Interviewer: What surface of the target does this binder cover?

Designer: It covers a patch of strands and loops on a bacterial DUF2147 domain-containing protein, where hydrophobic side chains lie beside charged ones. All structures and binding outcomes here are computational predictions, with nothing measured.

Interviewer: The target sequence is MKRKLLMIVLGLMAIPALAQNTPVGLWRGFDEKTGEPKFDVRIAEAGGVLNGKVEKRLTPGVKPDEVCTECPDDRKDKPRLGLEIIRGAKKSPDGDVWEGGKILDPDNGKSYSLKMTPIEGGKKMEVRGSIGPFGRTQTWVRQQ

The starting design, a 71-residue minibinder, is QPEPFDSETYYAVVEERYDELRAAGLTEMEVEEFAMDMGGKGEIWKEKGLDMETVKRLVAEEAKEFIRENQ

In silico complex, binder last:
């Protein structure tokens, strides 16, 4: 009896982490100045390419029908809810880094070169947007 | 002859403003915000074909405006 309980406990400690080392999933971003939740972005993969859409807008007081007036291309005047802000990311052959894509800031309509690095076993992700040498890194928290 | 837009030269011109921003009391987060804004404006100015003399003057003006807005 007691030895079987010990084997069950040991089996519960073997947690595979492979499914968590990917940007695929639902991620919460935060306001850099206040630290408050700002959005949830769902990242999905098709044909080795990752794209991400705003699934929730969490900033207090946001209007549900707000559109992206500053957005370029086919996203101009589209609803900010459901907006595709991450496009074209691909896994680096050299590690668990996804890059080569763009991230759009819907507040100003500017796009940045994107790098995504899952950390802490995929519980968090470093999301870097850059233009040339200038860049900023945010930490998003996995929701799903 | 005016020098054509060169991205590496432009980035150095932007970075030359950091001490001015810090001396005005801006935080490192605000310096980063300025740099990202100038990165975006540099892409626009490059597309418009502005020369480096013009762009250098514009960056200096943008730095002064940014300081005023964030003090």
């Amino acid at each position: 009896m007691k030895r079987k309980l010990l084997m069950i406990v040991l089996g519960l400690m073997a947690i595979p982490a492979l499914a968590q080392n990917t940007p695929v999933g639902l991620w919460r971003g935060f306001d850099e100045k206040t630290g408050e939740p700002k959005f949830d972005v769902r990242i999905a993969e098709a044909g080795g390419v990752l794209n991400g859409k705003v699934e929730k807008r969490l900033t207090p007081g946001v209007k549900p029908d707000e559109v992206c007036t500053e957005c370029p291309d086919d996203r101009k005047d589209k609803p900010r809810l459901g907006l595709e802000i991450i496009r074209g990311a691909k896994k680096s052959p050299d590690g668990d880094v996804w890059e080569g894509g763009k991230i759009l800031d819907p507040d100003n309509g500017k796009s940045y070169s994107l790098k995504m690095t899952p950390i802490e076993g995929g519980k968090k992700m470093e999301v870097r947007g850059s233009i040339g040498p200038f860049g900023r890194t945010q930490t998003w928290v996995r929701q799903q | 002859q005016p020098e054509p837009f060169d991205s590496e030269t432009y980035y150095a011109v932007v970075e030359e403003r950091y001490d001015e921003l810090r001396a005005a009391g801006l935080t490192e987060m605000e310096v980063e915000e300025f740099a990202m804004d100038m990165g975006g404006k540099g892409e626009i100015w490059k597309e418009k074909g502005l020369d480096m003399e013009t762009v250098k003057r514009l960056v200096a003006e943008e730095a002064k405006e940014f300081i005023r807005e964030n003090q």

How do they meet?

Designer: Binder Y11, V14 and E15 in helix 1, with A35 and M36 in helix 2, gather around target F134. Binder M29 rests against target E32 and makes a backbone hydrogen bond to target R136. Binder E32, E33 and D37 form salt bridges with target R136, K33 and K110, respectively. Each variant is built on the best design so far, the template.

Interviewer: What does the binder mutation M36S do?

Designer: Computed binding goes down sharply. Methionine reaches from helix 2 to target Y112, F134 and G135, whereas serine meets only target R136, and binder D37 loses its salt bridge. A short polar side chain probably cannot cover that aromatic surface. A new contact between binder E43 and target I131 does not make up for it.

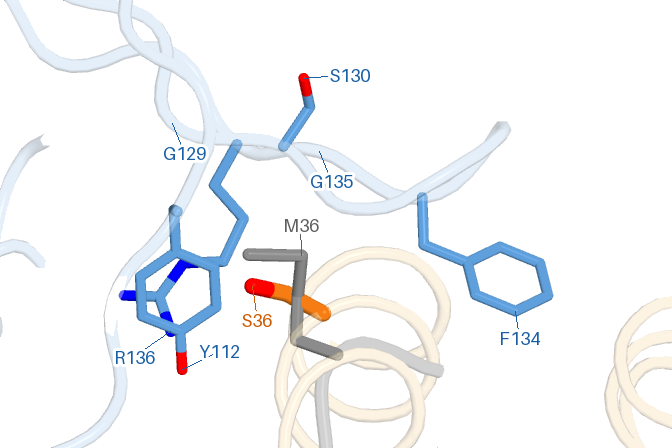
M36S with target Y112, F134, G135 and R136, showing the old side chain in gray, the new in orange and target residues in blue. The close-ups each come from a single predicted structure, whose polar contacts are dashed; a bond that most other predictions lack is treated as absent in the text.

Interviewer: What about G39Y, in the same helix?

Designer: It brings a large drop in computed binding. Glycine only grazes target I131 and F134, while tyrosine lies against the whole target stretch from I131 to F134. The added contacts don't explain the loss, though the ring may disturb a close fit.

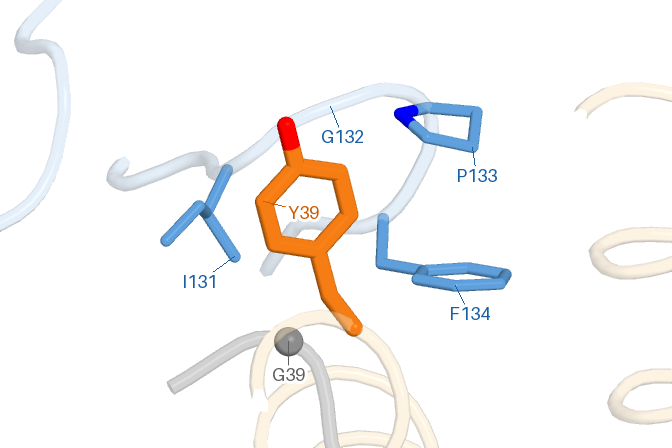
G39Y with target I131, G132, P133 and F134.

Interviewer: And G39V?

Designer: Computed binding again goes far down, and no reliable bound arrangement is predicted. Taken together, the two variants suggest that glycine leaves room for the target loop to approach the helix.

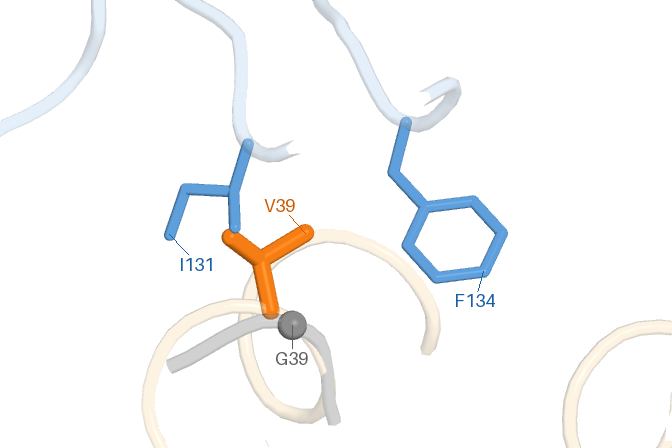
G39V laid onto the template's pose, with target I131 and F134.

Interviewer: How does Y18H fare in helix 1?

Designer: Computed binding stays about level. Tyrosine and histidine both just brush target F134, so this position seems peripheral. Binder E43 picks up target I131 without evident benefit, and the mutation is not kept.

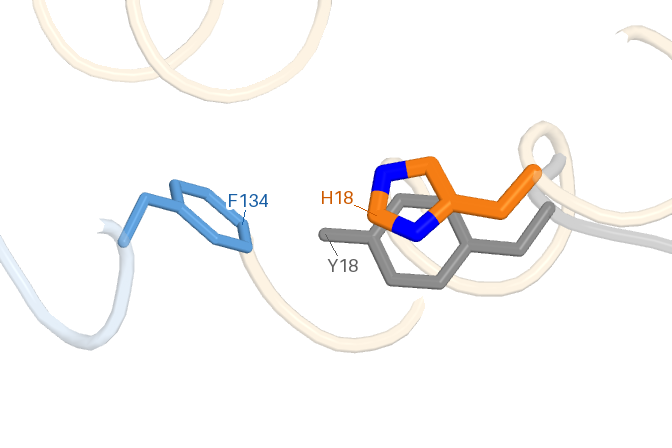
Y18H beside target F134.

Interviewer: What happens with A35Y?

Designer: There is little change in computed binding. Tyrosine sits against target F134 as alanine does, and binder E43 again meets target I131. This helix 2 site apparently has room for a ring but gains nothing from it.

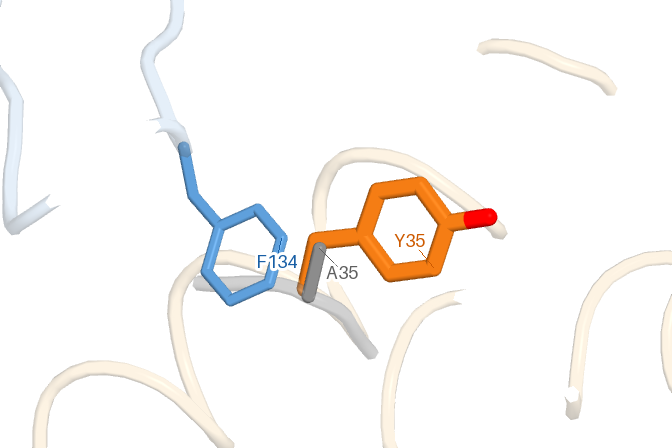
A35Y beside target F134.

Interviewer: And V14L?

Designer: Computed binding falls steeply. Valine in helix 1 touches target F134, but the leucine variant cannot be placed on the target with confidence. Both residues are hydrophobic, so the likely problem is shape, with leucine too long for the space.

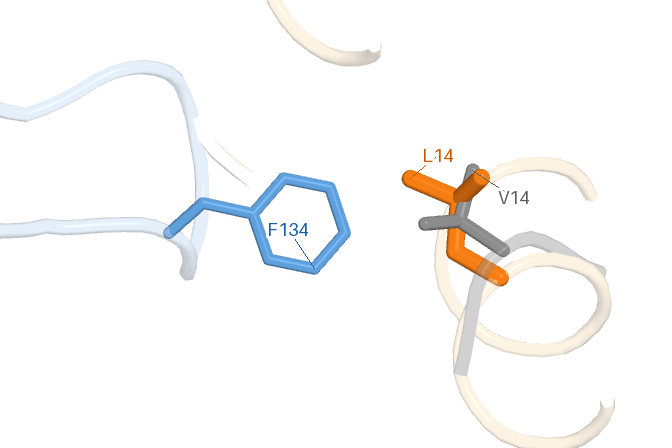
V14L laid onto the template's pose, with target F134.

Interviewer: What does E33K do?

Designer: It leaves computed binding about the same. The salt bridge from helix 2 to target K33 disappears, and the new lysine hardly reaches target R136. Meanwhile binder M36 gains contact with target R136, and binder E43 with target I131. Either the bridge contributes little, as is common for pairs exposed to water, or those contacts offset its loss.

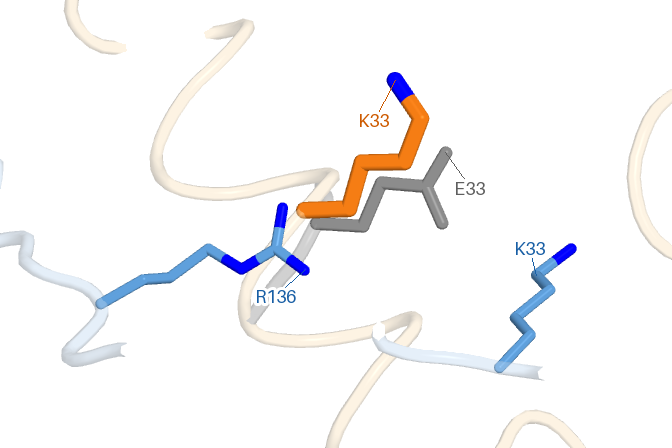
Binder E33K with target K33 and R136.

Interviewer: And E15Q?

Designer: Computed binding holds steady. Glutamine keeps the shape of glutamate without the charge, and both lean from helix 1 onto target F134. That contact seems not to need a charge.

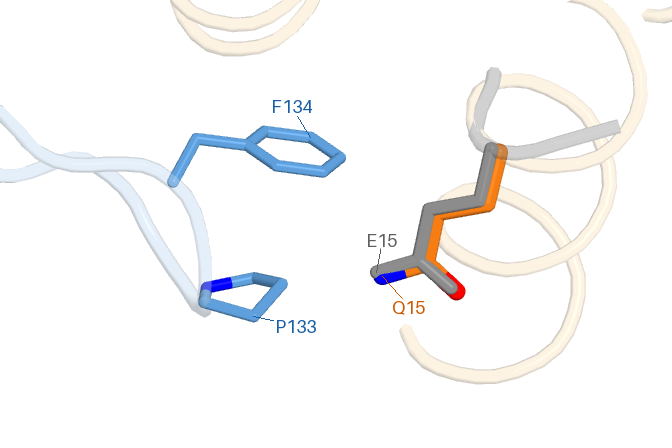
E15Q with target P133 and F134.

Interviewer: What comes of A23S?

Designer: Computed binding is essentially unchanged. Neither residue makes a lasting target contact from this part of helix 1, so the added hydroxyl presumably has no partner across the interface.

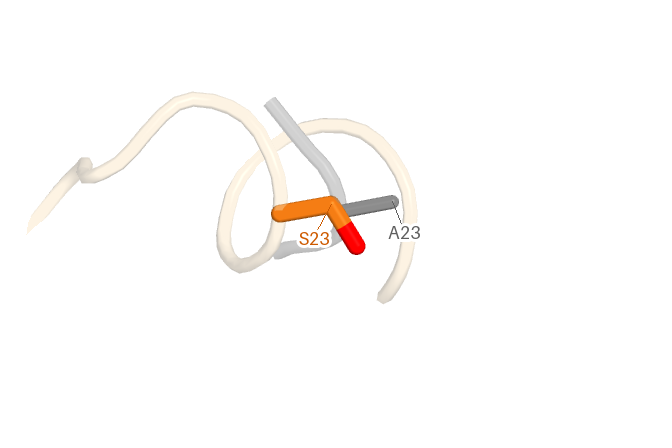
A23S, with no target residue near enough to be drawn.

Interviewer: How about E33G?

Designer: Computed binding scarcely moves. Glycine gives up the bridge to target K33 and only skims target R136, while binder E43 contacts target I131. Since both reversing the charge and removing the side chain are tolerated, that bridge looks dispensable.

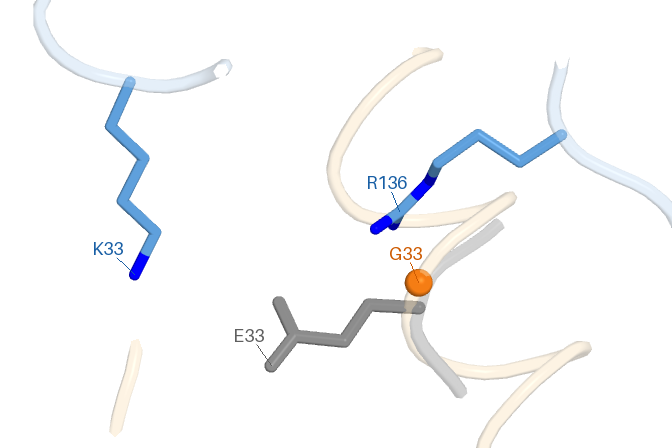
Binder E33G with target K33 and R136.

Interviewer: And A35F?

Designer: This variant roughly matches the template in computed binding. Phenylalanine keeps alanine's contact with target F134, and binder E43 touches target I131. A ring brings no clear gain with or without tyrosine's hydroxyl, so alanine stays.

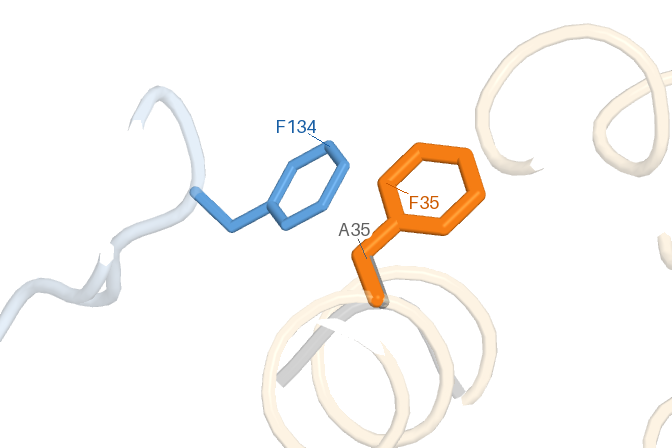
A35F beside target F134.

Interviewer: What is the result of Y11W?

Designer: Computed binding goes down a long way. Tyrosine in helix 1 lies along target G132, P133 and F134, whereas tryptophan yields no dependable placement of the binder. Its larger double ring may not fit against that loop. The starting design remains the template.

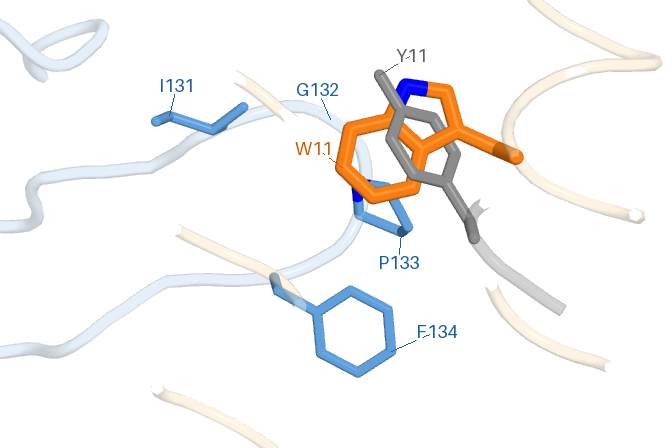
Y11W laid onto the template's pose, with target I131, G132, P133 and F134.

Interviewer: What about G40S?

Designer: Computed binding goes up, and this variant becomes the template. Glycine in helix 2 has only a glancing contact with target I131, while serine settles against target K110. Binder E43 also meets target I131, but it does so in neutral and worse variants too. The likelier causes are the new lysine contact and a less flexible helix.

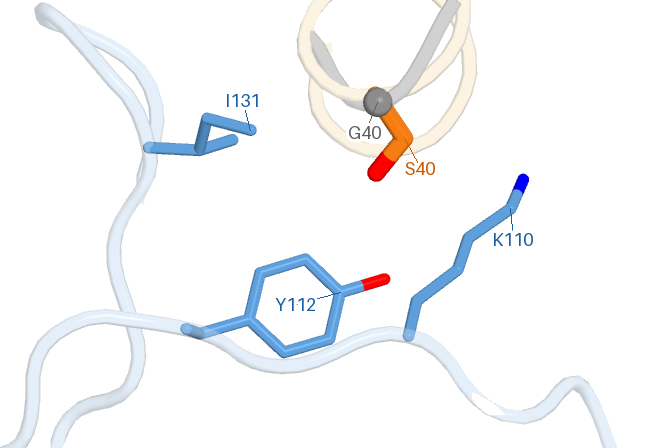
G40S with target K110, Y112 and I131.

Interviewer: And S40F, on that template?

Designer: Computed binding rises again. Phenylalanine keeps the contact with target K110 and adds target Y112 and I131, although binder Y11 loses touch with target G132. The lysine's hydrocarbon stem, the tyrosine ring and the isoleucine plausibly form a good nonpolar seat for a phenyl ring. F40 is carried forward.

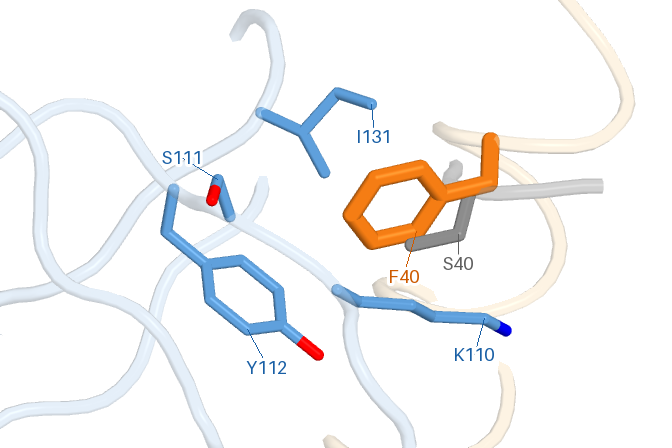
S40F with target K110, S111, Y112 and I131.

Interviewer: What does A35E do?

Designer: It sends computed binding far down. Glutamate still touches target F134, as alanine does, but binder E15 loses its contact with that ring. Larger aromatic residues are tolerated here on the earlier template, so charge is a likelier cause than size. A carboxylate may be costly beside a hydrophobic ring, or may repel binder E15. The template keeps alanine.

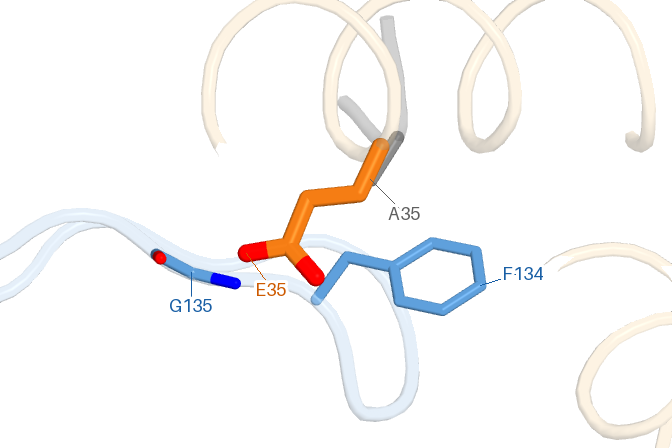
A35E with target F134 and G135.

Interviewer: And M29F?

Designer: Computed binding goes up, and the mutation is kept. Where methionine in helix 2 rests only on target E32, phenylalanine spreads across target E32, K33 and R136, retaining the backbone hydrogen bond to that arginine. Binder M36 also gains target I131, and binder F40 gains target S111. The flat ring probably suits the long stems of these charged residues and may help seat the whole helix.

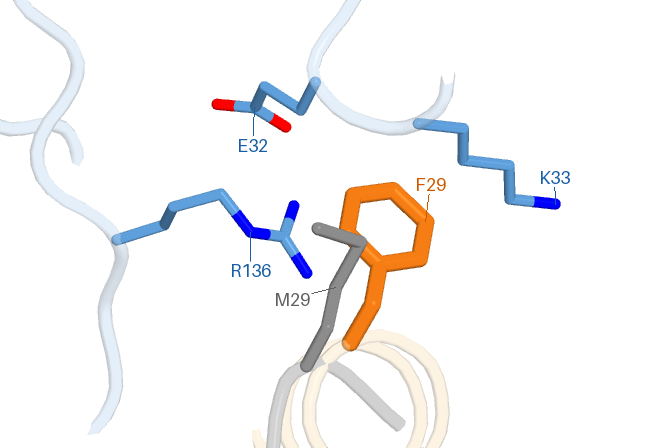
M29F with target E32, K33 and R136.

Interviewer: Which design is best overall?

Designer: It is the one carrying M29F and G40F, the latter reached through serine. Its computed binding is far above the starting design's, and its interface is predicted with confidence.

Its sequence is QPEPFDSETYYAVVEERYDELRAAGLTEFEVEEFAMDMGFKGEIWKEKGLDMETVKRLVAEEAKEFIRENQ

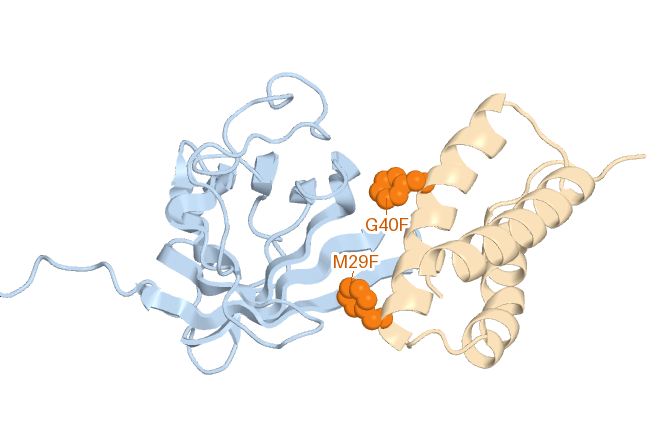
The whole final complex, with the target pale blue, the binder pale orange and the side chains changed by M29F and G40F as orange spheres.

Interviewer: So what does this target want from a binder?

Designer: The predictions favor a close, mostly nonpolar fit around target F134, with tyrosine at binder position 11, valine at 14, methionine at 36, and alanine or an aromatic ring at 35. They also favor phenylalanine at binder position 40, against target K110, S111, Y112 and I131, and at 29, against target E32, K33 and R136.

Binder E32 and E33 both pair with target R136 in the final model, though the first is untested and the second is replaceable in the starting design. Binder positions 15, 18 and 23 tolerate the mutations tried. The changes to avoid, as modelled, are extra bulk at binder positions 11 and 14, valine or tyrosine in place of G39, a small polar residue at 36 and a negative charge at 35.